User: The target is a DUF7668 domain-containing protein from Nocardia.

Target sequence: MKSNMPGYGQFPVKDELQRPVAGVWRPVLQSVVRALACGDYQLIGEIDSVEPISDTVAAHIRGNIDSYGATLVELPDQTWETSCTMWRGGQSWLALVDLWTAEEGRSDLCLEVDICETDVGFRFEIHMVYTP

Starting nanobody, with each chain numbered sequentially: DVQLQESGGGLVQAGGSLRLSCAASGSTLGHYYVGWWRQAPGKEREFVARIMHYGSTELADSVKGRFTISIDSAENTLALQMNRLKPEDTAVYYCFAFRRGLYWGQGTQVTVSS

All structures and binding effects here are model predictions, so experiments might show something different.

The first trial puts phenylalanine in place of the binder's His53 and leucine in place of its Phe96. Is that a gain, a loss or neutral?

Expert: A large predicted gain, making this variant the incumbent, the design to beat. In CDR2, His53 hydrogen-bonds to target Glu112 and rests against Tyr130, whereas Phe53 finds no steady partner. In CDR3, both residues at 96 contact target Met86. Binder Glu44 and Arg99 now reach target Trp87 and Cys110 respectively, and binder Arg50 no longer sits near the target's like-charged Arg88. Neither replacement can be credited alone from this trial.

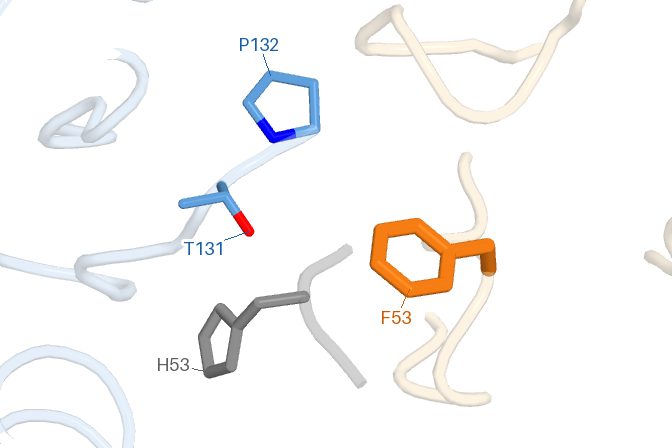
Phenylalanine (orange) in place of His53 (gray), with target Thr131 and Pro132 (blue) and the old binder overlaid on the new pose. Dashes in these pictures mark polar contacts in a single prediction; the description keeps to bonds found in a majority of the models.

User: What would you expect from threonine in place of Gly101?

Expert: Expect much weaker binding. The backbone of this CDR3 glycine hydrogen-bonds to target Gln18, and the variant has no reliable bound arrangement. There may be no room for a side chain.

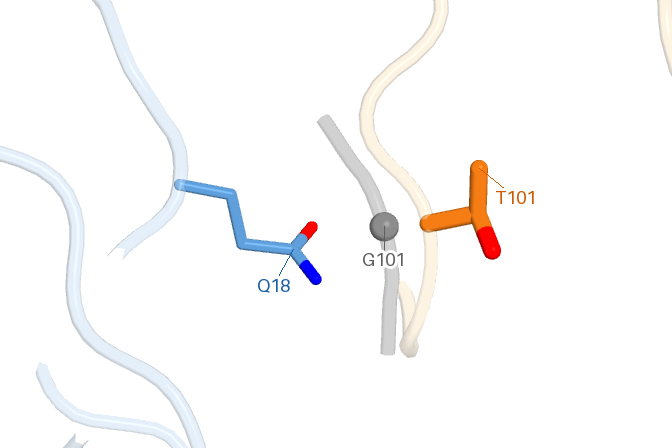
Threonine in place of Gly101, with target Gln18.

User: Does glycine in place of His31 make a better or worse binder?

Expert: A better one, as predicted, and the new incumbent. His31 in CDR1 only grazes target Pro132, and glycine grazes Tyr130 too. Binder Arg100 loses a hydrogen bond to the backbone of target Ser107. These contacts do not explain the improvement.

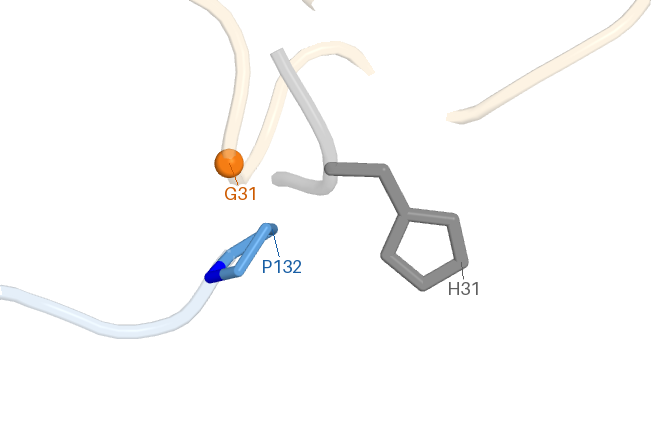
Glycine in place of His31, with target Pro132.

User: What is the verdict on isoleucine in place of both Phe53 and Leu96 in the binder?

Expert: Unfavourable; predicted binding drops sharply. In the incumbent, Phe53 lies against target Tyr130, a contact isoleucine loses. Ile96 still meets target Met86, and binder Arg100 regains its bond to target Ser107. Either replacement could be responsible.

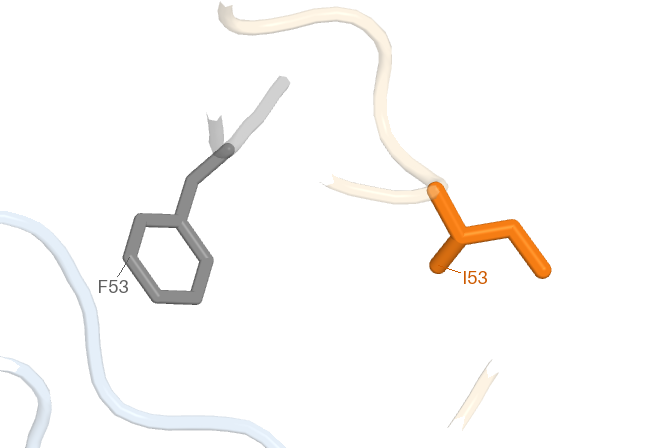
Isoleucine in place of Phe53, with the old binder overlaid on the new pose.

User: How would you label glycine in place of binder Leu96?

Expert: A large predicted loss, with no dependable docking. Glycine removes the side chain that meets target Met86, probably leaving a gap in the hydrophobic packing.

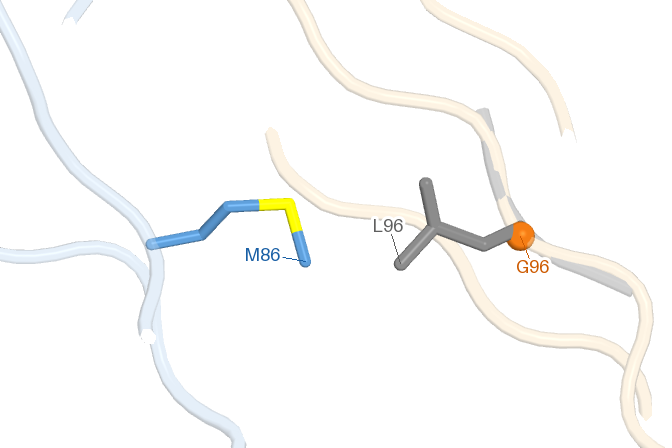
Glycine in place of binder Leu96, overlaid on the earlier pose, with target Met86.

User: What should I expect from tyrosine in place of Arg99?

Expert: Expect stronger binding; this becomes the incumbent. The CDR3 position gives up a salt bridge to target Asp98 but keeps its contact with Pro132. Aromatic rings often stack well on proline, which may outweigh the lost charge pair.

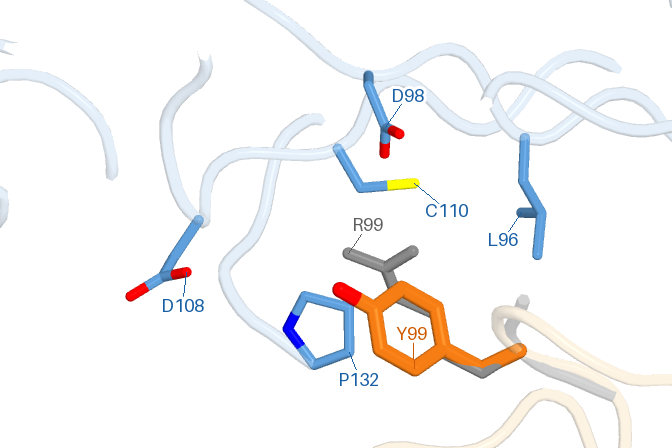
Tyrosine in place of Arg99, with target Leu96, Asp98, Asp108, Cys110 and Pro132.

User: Is the binder better or worse with threonine in place of Arg50?

Expert: Much worse, by prediction. Arg50 in CDR2 forms a salt bridge with target Glu112, while short, neutral threonine makes no lasting contact. Binder Tyr33 and Tyr54 also lose their packing against target Glu112 and Met128 respectively, suggesting that arginine helps seat its neighbours.

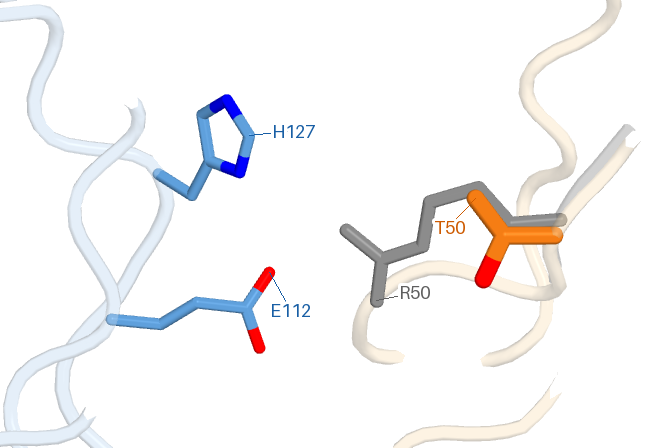
Threonine in place of Arg50, with target Glu112 and His127.

User: What verdict would you give tryptophan in place of Tyr33?

Expert: Unfavourable; modelled binding falls steeply. Tyr33 in CDR1 nestles against target Met86, Leu94 and Glu112 and hydrogen-bonds to Arg88. The variant cannot be placed confidently, perhaps because tryptophan is bulkier and lacks the hydroxyl.

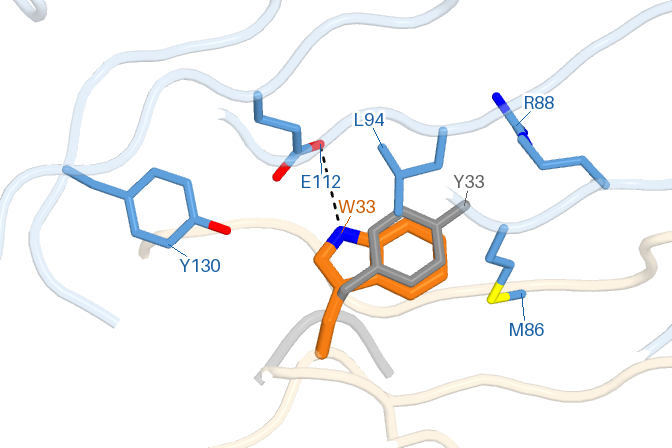
Tryptophan in place of Tyr33, with target Met86, Arg88, Leu94, Glu112 and Tyr130.

User: Is glycine in place of Arg100 a gain, a loss or neutral?

Expert: A large computed loss, leaving the binding mode uncertain. Arg100 in CDR3 pairs with target Asp98, despite the target's positive Arg106 nearby. With tyrosine at binder position 99, this is the remaining salt bridge to Asp98, which may make it hard to spare.

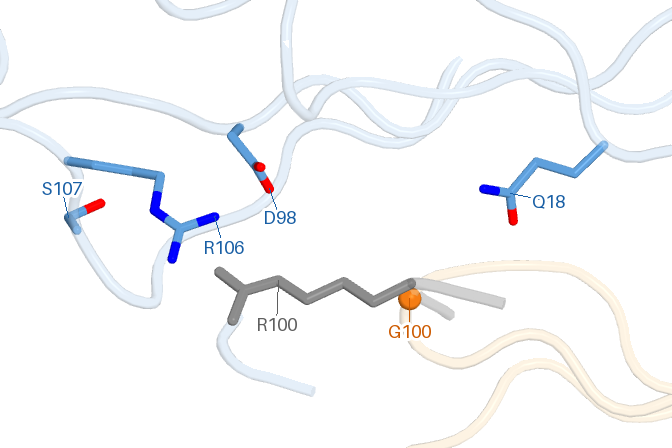
Glycine in place of Arg100, overlaid on the earlier pose, with target Gln18, Asp98, Arg106 and Ser107.

User: What would you expect with threonine in place of Gly31?

Expert: Expect weaker binding, even though threonine sits against target Pro132, which glycine only brushes. Since glycine also beats histidine, the loop may benefit from its backbone freedom or small size.

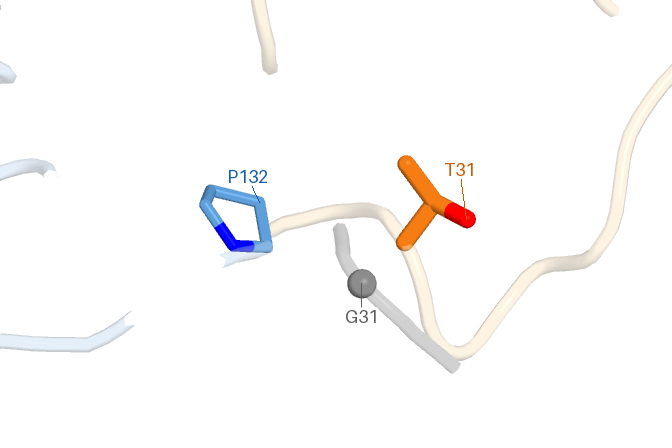
Threonine in place of Gly31, with target Pro132.

User: Does tyrosine in place of binder Leu96 make it better or worse?

Expert: Far worse in the prediction. Leucine fits against target Met86, whereas the tyrosine variant finds no convincing pose. Its large ring may crowd the site.

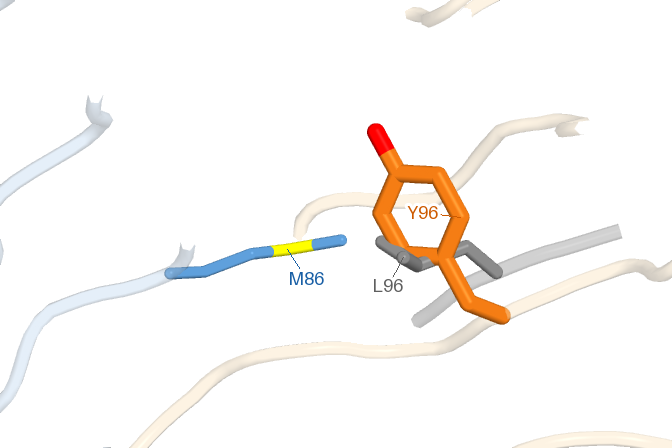
Tyrosine in place of binder Leu96, with target Met86.

User: What is your verdict on asparagine in place of Phe98?

Expert: Unfavourable; predicted binding goes far down. Phe98 in CDR3 covers target Gln18, Cys84, Thr85, Met86, Leu94 and Leu96. Small, polar asparagine probably cannot fill this largely hydrophobic patch, and no reliable complex emerges.

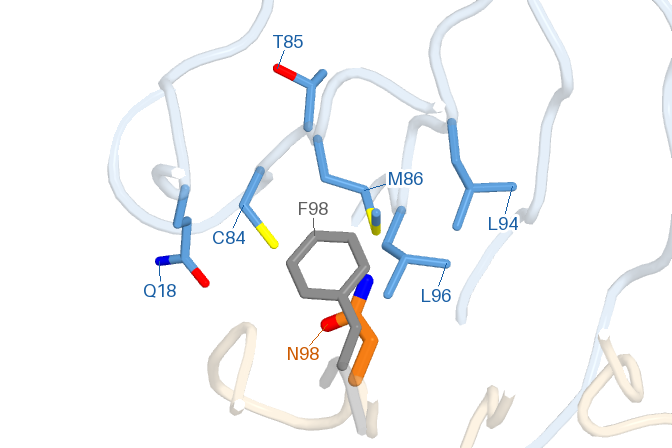
Asparagine in place of Phe98, overlaid on the earlier pose, with target Gln18, Cys84, Thr85, Met86, Leu94 and Leu96.

User: Which label fits histidine in place of Phe53?

Expert: A predicted loss. The incumbent's Phe53 lies against target Glu112, Met128 and Tyr130, and histidine keeps only Tyr130. Binder Arg50 gains a hydrogen bond to target His127, but binder Tyr54 leaves target His60. This reversal supports phenylalanine on its own, plausibly for its more hydrophobic ring.

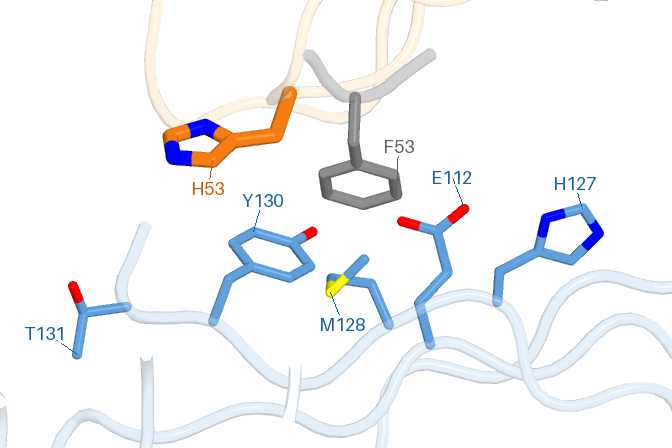
Histidine in place of Phe53, with target Glu112, His127, Met128, Tyr130 and Thr131.

User: What do you expect from phenylalanine in place of binder Leu96?

Expert: Expect much weaker binding. The ring still touches target Met86, but binder Tyr33 and Trp37 lose hydrogen bonds to target Arg88, which now lies against the binder's like-charged Arg50. Target Trp87 contacts binder Trp37 instead of Glu44. Leucine thus matters in itself, perhaps by letting the surrounding interface settle.

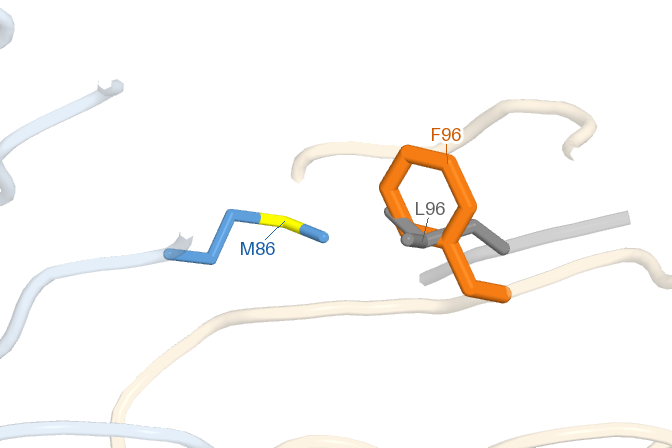
Phenylalanine in place of binder Leu96, with target Met86.

User: Is the binder better or worse with only isoleucine in place of its Leu96?

Expert: Predicted to be much worse. Leucine's contact with target Met86 gives way to an uncertain pose. Isoleucine is equally large but branches nearer the backbone, so shape appears to matter.

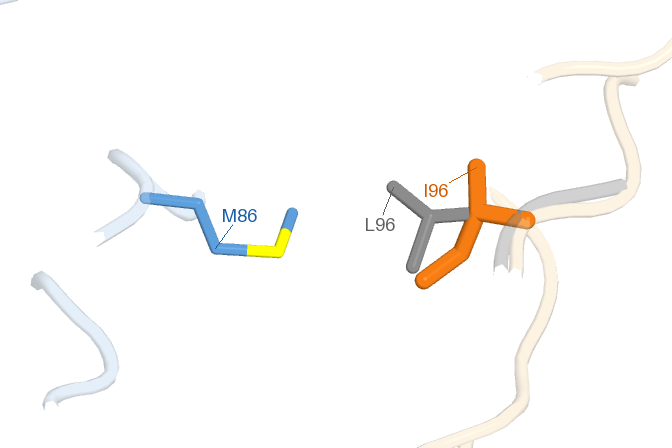
Isoleucine in place of binder Leu96, with target Met86.

User: What verdict does serine in place of Gly101 get?

Expert: Unfavourable; computed binding declines greatly. Serine loses the backbone hydrogen bond to target Gln18 and hardly reaches that residue. Binder Phe98 also parts from it, and binder Tyr33 loses its bond to target Arg88. As with threonine, a side chain seems to disturb the loop's fit.

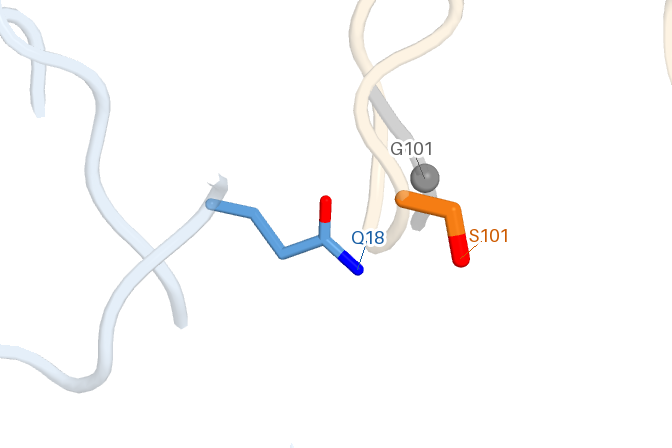
Serine in place of Gly101, with target Gln18.

User: How would you label lysine in place of binder Leu96?

Expert: A large predicted loss, without a trustworthy pose. Lysine would bring a charge to where leucine meets the target's nonpolar Met86, and burying it is probably costly.

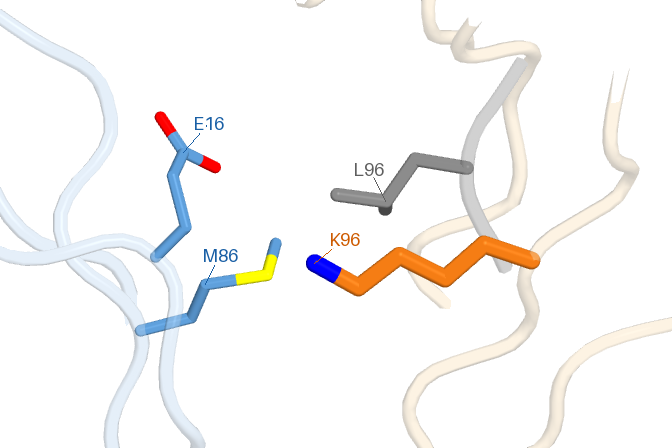
Lysine in place of binder Leu96, with target Glu16 and Met86.

User: Which design is best overall, and what does this target want?

Expert: The incumbent carrying Gly31, Phe53, Leu96 and Tyr99 is predicted to bind far better than the start, with a confidently modelled interface.

Its sequence: DVQLQESGGGLVQAGGSLRLSCAASGSTLGGYYVGWWRQAPGKEREFVARIMFYGSTELADSVKGRFTISIDSAENTLALQMNRLKPEDTAVYYCLAFYRGLYWGQGTQVTVSS

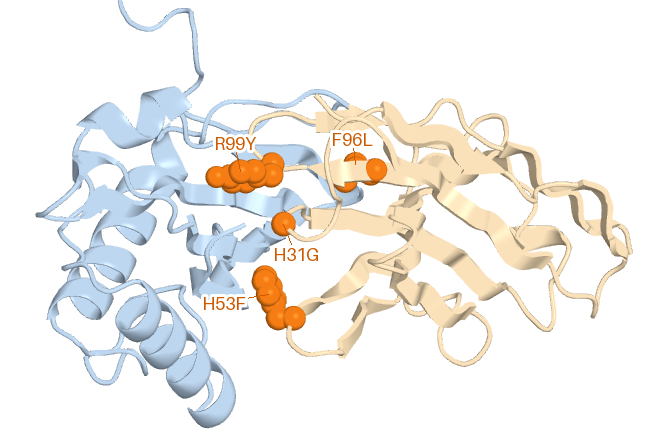
The final complex, with the target pale blue, the binder pale orange and the changed side chains as orange spheres.

The predictions favour closely fitted hydrophobic packing around the target's strand residues Met86 and Leu94, supplied by binder Phe98, Tyr33 and Leu96. At binder position 96, leucine beats smaller, aromatic, charged and differently branched alternatives. Aromatic rings also suit binder position 53, against target Met128 and Tyr130, and position 99, against target Pro132.

Around that packing, they favour arginines at binder positions 50 and 100, pairing with target Glu112 and Asp98. Glycine is preferred at 31, and at 101, where the backbone bonds to target Gln18.

They argue against adding side chains at those glycines, removing either arginine, enlarging binder Tyr33 or making binder Phe98 small and polar.